How does a binder grip a site where greasy side chains and exposed strand backbone lie among acidic residues? It has to cover the nonpolar surface while leaving the polar groups with partners, or with access to water. Here the target was a DUF2283 domain-containing protein from Thermoprotei, and the binder was a nanobody of 121 residues.

Target sequence: MPDPAREYLIGNLDRVRLDYDRATDTLHISFGEPPEEVDEAILTEEDIGYRIKDGRIVSITIYNLLKRLGLEV

Starting nanobody: QVQLQESGGGLVQPGGSLRLSCAASGRTSNINAYSWFRQAPGKEREFVAVAVKSNGEMFYADSVQGRFTVSRDDAKNTVYLQMNSLKPEDTAVYYCAIGQGVSRRRTYDYWGQGTQVTVSS

Structure prediction before any mutation:
């Protein structure tokens, strides 16, 4: 889990991309150009994936998007 | 159906390394999440890592981030867990779990019987 004493930094808020993969019910949120590698990749208790490079969130992955909203799965 | 076979557990000293394997056989065409869980004595089974087939992403619990690496061999339909810098707190039975949906919860469709990892002097 992220360090609660530290504010979340997001990579590039001017270049946000959303990509929903219907086959896997997964929403990908990217901030700027994807780096080749990341420093951390953490899956939370809420099935949200965070990828972090140089102290910045570079992507967020929301698994089971429609399922968690009570919609078609 | 799907059958899972874990291997690679054992006794290791603190700071050591082990590599776990989980071979999946049977009907795996709809499997997307290949994960590892562990259960220490007297504790609930907890998430360790997941490798996601559809997007190639890997995710970890905070407690193992930077020390453990999950990976897959698609041709062998096998998921691995490379465990480095092992601590006594990593002592547990490690379970392979796979299913269609990616989840940190214990809701996977298929589970192995587990392999013991013991980290002790």
């Amino acid at each position: 889990m992220p360090d609660p004493a530290r504010e979340y930094l997001i990579g590039n808020l001017d270049r946000v991309r959303l990509d929903y993969d219907r086959a896997t019910d997964t929403l990908h949120i990217s901030f700027g150009e994807p780096p080749e590698e990341v420093d951390e990749a953490i899956l939370t208790e809420e099935d949200i994936g965070y990828r972090i490079k140089d102290g910045r969130i570079v992507s967020i992955t929301i698994y089971n998007l429609l399922k968690r909203l009570g919609l078609e799965v | 159906q799907v059958q899972l076979q874990e291997s690679g557990g054992g006794l290791v000293q603190p700071g050591g390394s082990l590599r776990l394997s989980c071979a999946a056989s049977g009907r795996t065409s709809n499997i997307n999440a290949y994960s590892w869980f562990r259960q220490a004595p007297g504790k609930e089974r907890e998430f360790v890592a997941v490798a996601v087939k559809s997007n190639g992403e890997m995710f970890y619990a905070d407690s193992v981030q930077g020390r453990f690496t999950v990976s897959r061999d698609d041709a062998k339909n096998t998921v691995y867990l490379q465990m480095n810098s092992l601590k006594p707190e990593d002592t547990a039975v490690y379970y392979c779990a796979i299913g269609q949906g990616v989840s940190r919860r214990r809701t996977y469709d298929y589970w192995g019987q587990g392999t013991q990892v013991t980290v002790s002097s």

Numbering runs sequentially along each chain, without an antibody scheme. All structures and outcomes came from computation, and none was measured.

At the start, the nanobody's F59 in CDR2 lay across the target's A41, I42, L43, G49, R51 and Y63, while framework Y60 paired backbone to backbone with target A41 and L43. CDR2 also reached target H28 and T61, and CDR3 met the stretch from L43 to D47, along with Y63 and N64. Each candidate was built from and compared with the best design so far, called the parent.

The first candidate, T107E in CDR3, was more likely to bind, by the model. Neither side chain had a steady contact with the target, and the nanobody's S103 lost its hydrogen bond to target D47, so the contacts do not explain the gain. This candidate became the parent.

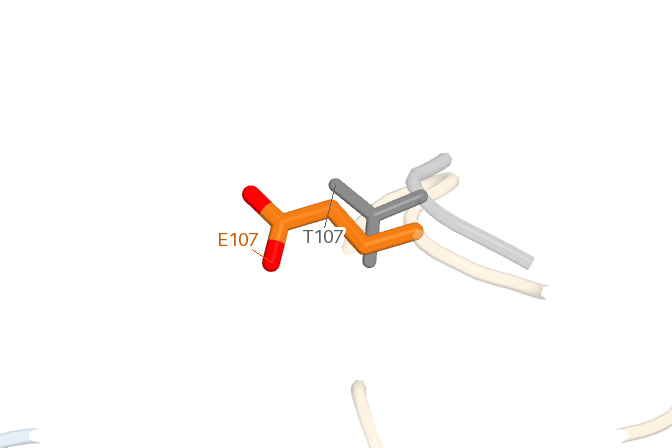
T107E, with no target residue near enough to draw; close-ups show old side chains in gray, new ones in orange and target residues in blue. These views use one predicted model apiece and draw its polar contacts as dashes; the text follows the consensus of the predictions, so the two can differ.

With V52T and S54P in CDR2, predicted affinity fell. Valine had packed against the target's Y63, which the more polar threonine only grazed, and proline gave up serine's faint contact with target D21 and T24. Hydrogen bonds from nanobody N55 to target Y63 and from E57 to target T61 also vanished, suggesting a disturbed loop.

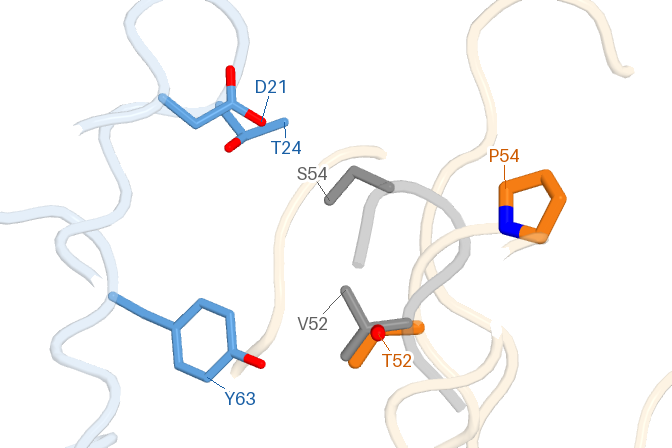
V52T and S54P beside target D21, T24 and Y63.

Pairing N32S in CDR1 with V102F in CDR3 brought a large predicted loss. Serine dropped a marginal contact with target T24. Phenylalanine kept valine's packing on target Y63 and its backbone bond to N64, but the nanobody's F59 lost touch with target R51. The bulkier ring may have shifted the fit.

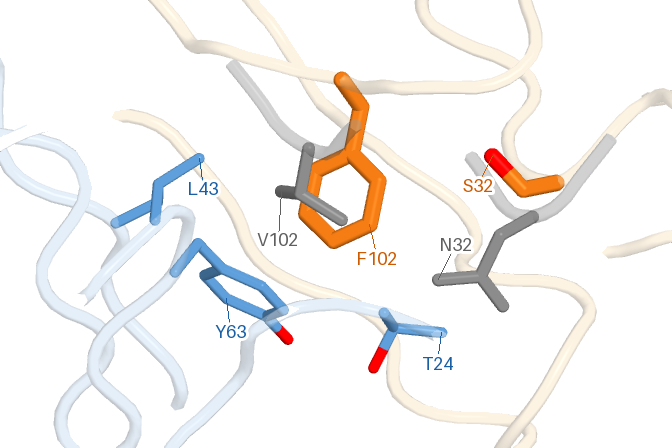
V102F and N32S with target T24, L43 and Y63.

M58L with F59W, both in CDR2, made binding less likely in the model. Position 58 stayed peripheral. Tryptophan kept phenylalanine's contacts, added target Y50 and T61, and hydrogen-bonded to Y63. However, nanobody V52 and N55 lost their hold on that tyrosine, and E57 lost its bond to target T61. The larger ring perhaps displaced its neighbours.

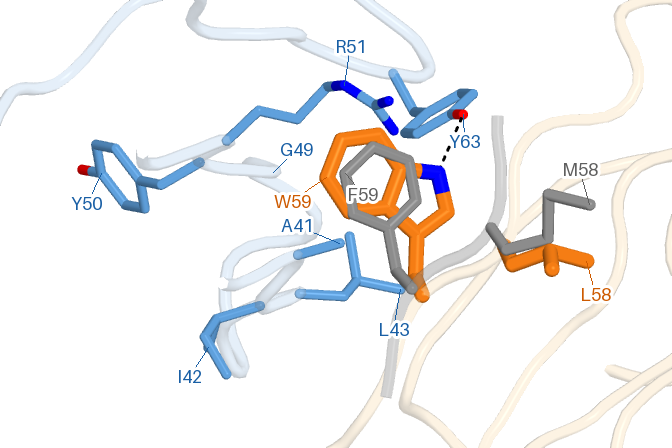
F59W and M58L with target A41, I42, L43, G49, Y50, R51 and Y63.

Predicted affinity dropped sharply for V52F combined with R104M in CDR3. Phenylalanine still packed on target Y63, and methionine still lay along L43, T44 and E45, though it could not make arginine's hydrogen bond to the L43 backbone. The bonds from nanobody N55 to target Y63 and E57 to target T61 broke too. Either mutation could have been responsible.

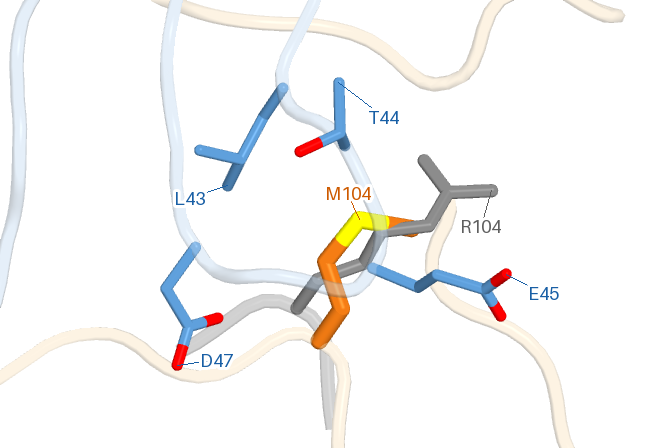
R104M beside target L43, T44, E45 and D47.

R104D alone also gave a large predicted loss. The model found no reliable way to dock this candidate. Arginine had sat among the target's L43, E45 and D47, so aspartate would plausibly have faced repulsion from the acids while offering little to the leucine.

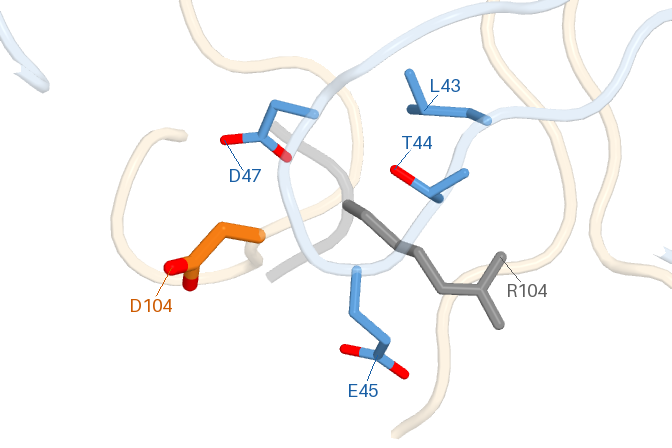
R104D laid onto the parent's pose, with target L43, T44, E45 and D47.

For V102Y, the model made binding far less likely. Tyrosine retained valine's contacts with target Y63 and N64 and reached L43 and D47 as well, yet nanobody N55 and E57 lost their bonds to target Y63 and T61, respectively. Together with the phenylalanine candidate, this suggested that an aromatic ring at 102 fitted poorly.

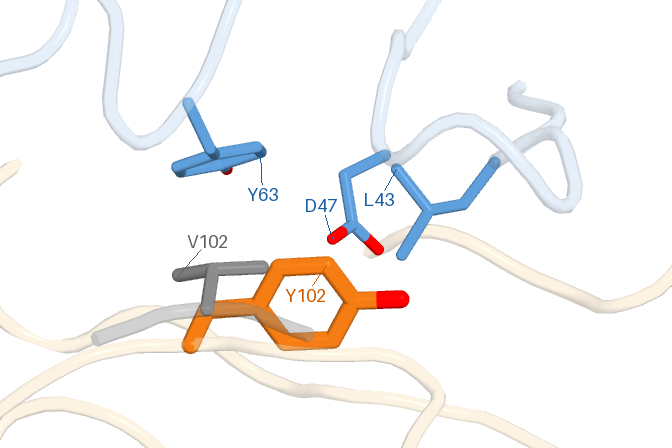
V102Y among target L43, D47 and Y63.

R104V with R105K in CDR3 left predicted affinity about level. Valine preserved the packing on target L43, T44 and E45 and the backbone bond to D47, while lysine, like the arginine before it, hardly engaged the target. Nanobody D62 picked up target I42 as V52 and N55 let go of target Y63. Arginine at 104 thus appeared dispensable, and the parent stayed.

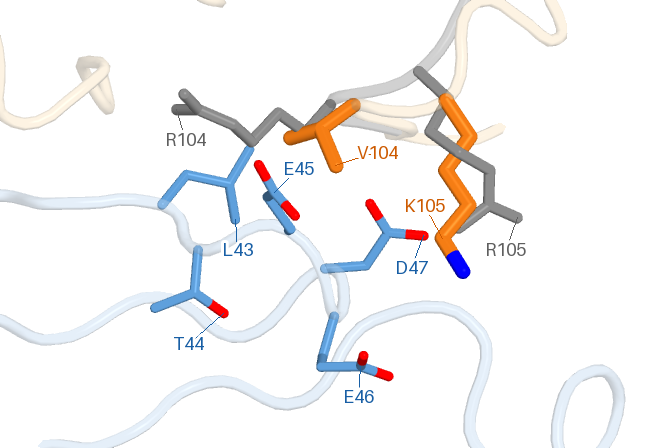
R104V and R105K along target L43, T44, E45, E46 and D47.

A predicted loss followed N55V in CDR2 and S103K in CDR3. Valine could not reproduce asparagine's hydrogen bond to target Y63 and merely brushed H28. Lysine, replacing a serine that skimmed target L43 and D47, put positive charge near the target's K67. Both changes looked unfavorable, and nanobody V52 and E57 lost contacts too.

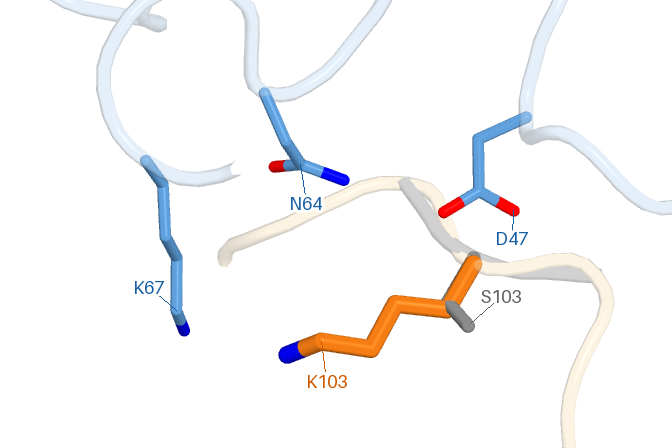
S103K near target D47, N64 and K67.

The candidate with N55D and F59I was much less likely to bind, by the model. No trustworthy complex emerged. Asparagine had bonded to target Y63, and phenylalanine had covered the central patch. A smaller, branched isoleucine might cover that patch poorly, but the two effects could not be separated.

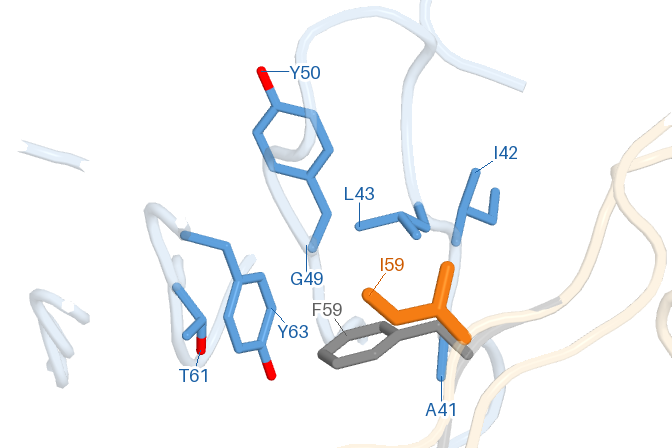
F59I laid onto the parent's pose, with target A41, I42, L43, G49, Y50, T61 and Y63.

V52W and E57H in CDR2 caused a steep fall in predicted affinity. Again the model could not place the nanobody with confidence. In the parent, valine had touched target Y63 and glutamate had bonded to T61 and Y63. Crowding by tryptophan was one possible cause.

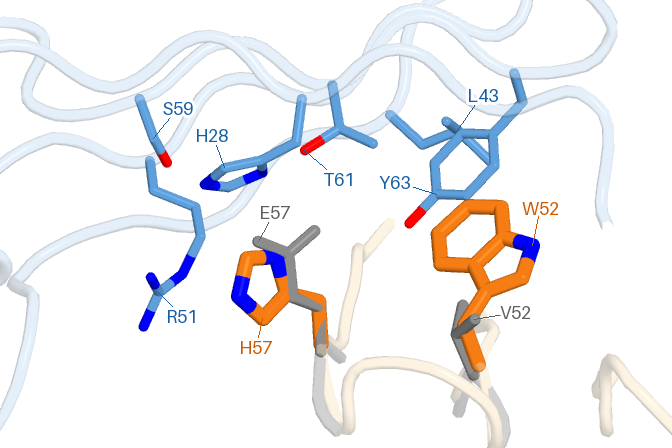
E57H and V52W laid onto the parent's pose, with target H28, L43, R51, S59, T61 and Y63.

Combining E57F with R104A produced a predicted gain. Phenylalanine traded glutamate's hydrogen bonds for packing against target H28 and R51, whose flat side chains can suit an aromatic ring. Alanine kept only the contact with target L43 and the backbone bond to D47. Nanobody S103 regained its bond to target D47, while V52 left Y63. Neither mutation could be credited alone, and both passed into the new parent.

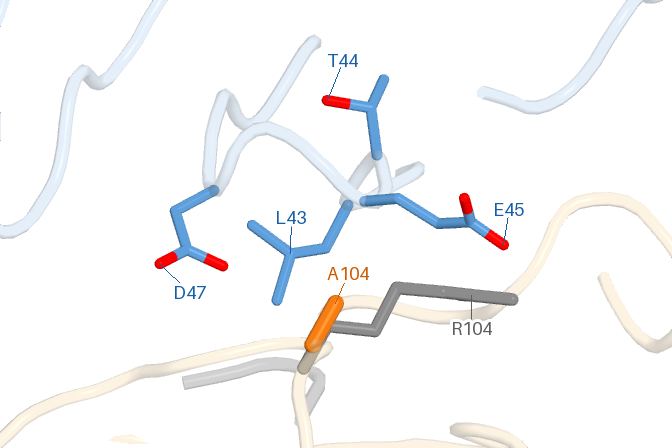
R104A beside target L43, T44, E45 and D47.

From there, A104V lowered predicted affinity. Valine added packing on target T44 and E45, nanobody Y60 packed on target A41, and E107 formed a salt bridge with target K67, but S103 lost its bond to target D47. Valine had been tolerated earlier, alongside R105K; here alanine may have let the loop sit better. Extra contacts did not ensure a better design.

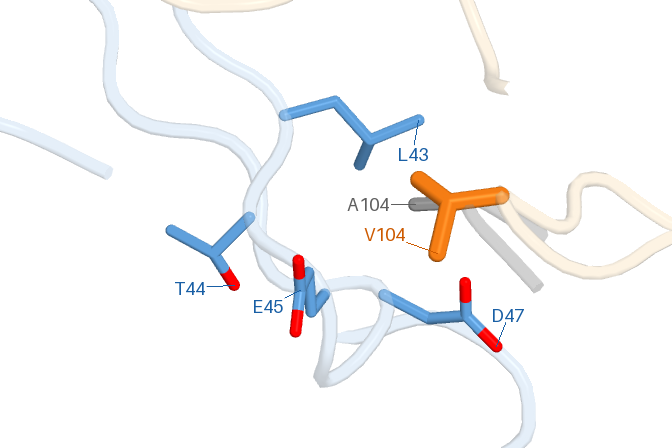
A104V beside target L43, T44, E45 and D47.

Predicted affinity rose with N55D and the CDR3 mutation G101H. Aspartate kept the hydrogen bond to target Y63 and packed against H28, while histidine bonded to target N64, which glycine had scarcely reached. Nanobody V52 returned to target Y63, although S103 lost its bond to D47. The pair was carried forward. Aspartate's tolerance here pointed to F59I in the earlier loss, though the parent had changed since.

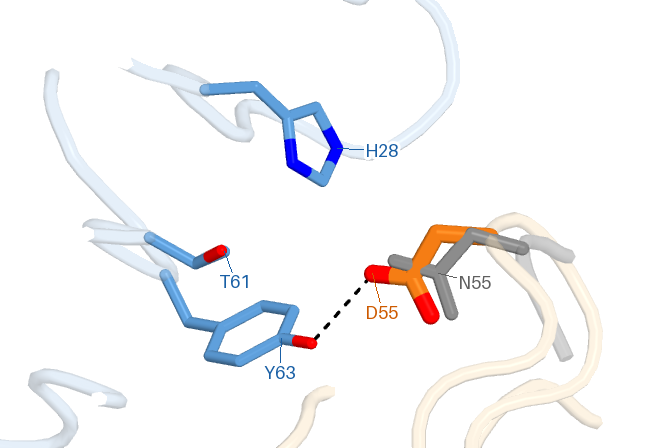
N55D with target H28, T61 and Y63.

M58L with Q100E in CDR3 made no appreciable difference to predicted binding. Leucine, like methionine, only skirted target A41, and neither residue at 100 engaged the target steadily, so there was little to gain or lose. The parent was retained.

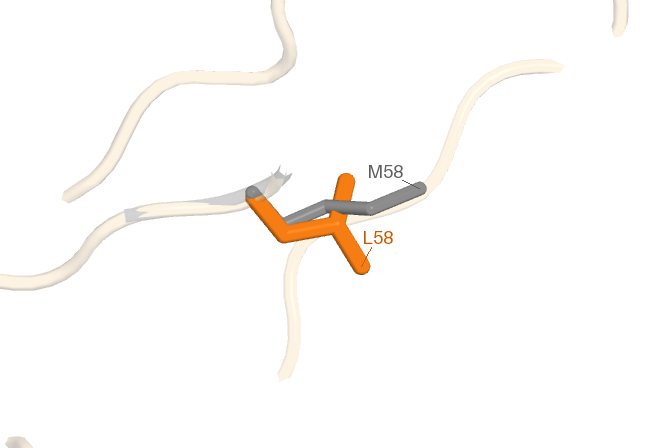
M58L, with no target residue near enough to draw.

S54D and F57L in CDR2 also left predicted affinity essentially unchanged. Aspartate packed on target T24, which serine had grazed, but approached the like-charged D21. Leucine kept phenylalanine's contact with target R51 and lost H28, while nanobody Q65 gained a bond to the target's D39 backbone. These effects may have cancelled, and neither mutation was kept.

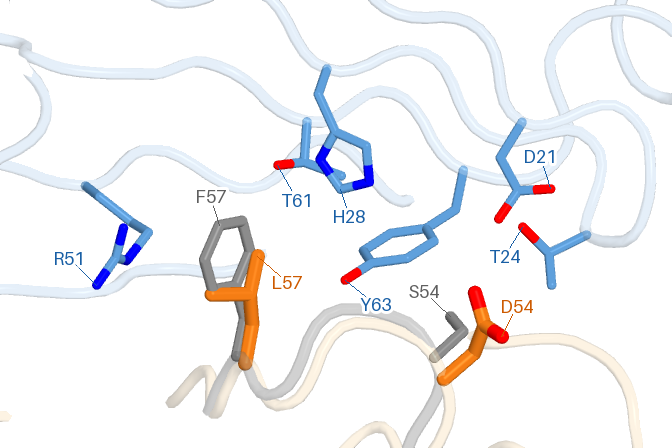
F57L and S54D with target D21, T24, H28, R51, T61 and Y63.

The best design overall carried N55D, E57F, G101H, R104A and T107E. It had a confidently modelled interface and was predicted to be far more likely to bind than the starting nanobody.

Final nanobody: QVQLQESGGGLVQPGGSLRLSCAASGRTSNINAYSWFRQAPGKEREFVAVAVKSDGFMFYADSVQGRFTVSRDDAKNTVYLQMNSLKPEDTAVYYCAIGQHVSARREYDYWGQGTQVTVSS

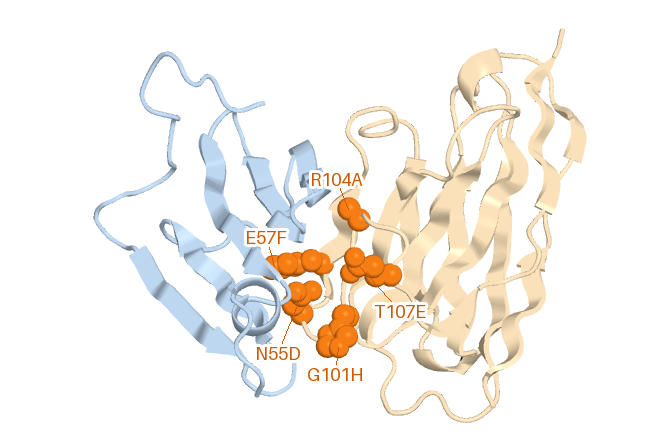
The final complex, with the target pale blue, the nanobody pale orange and the side chains that differ from the start as orange spheres.

For this target, the predictions favored a core of phenylalanine at nanobody position 59, covering the patch around target L43 and Y63, with Y60 pairing along the strand and framework F47 and Q65 in support. Target Y63 was best flanked by compact valines at 52 and 102, with a hydrogen-bonding side chain such as aspartate at 55. Position 57 suited a nonpolar group against target R51. In CDR3, the favored arrangement had histidine at 101 bonding to target N64, alanine at 104 holding D47 through its backbone, and R105 forming a salt bridge with that same acid. Glutamate at 107 was favored for no evident structural reason.

The predictions argued most directly against an acid at 104 and an aromatic ring at 102. Less certainly, since the mutations came in pairs, they disfavored bulk at 52, replacing F59, and positive charge at 103 near the target's K67.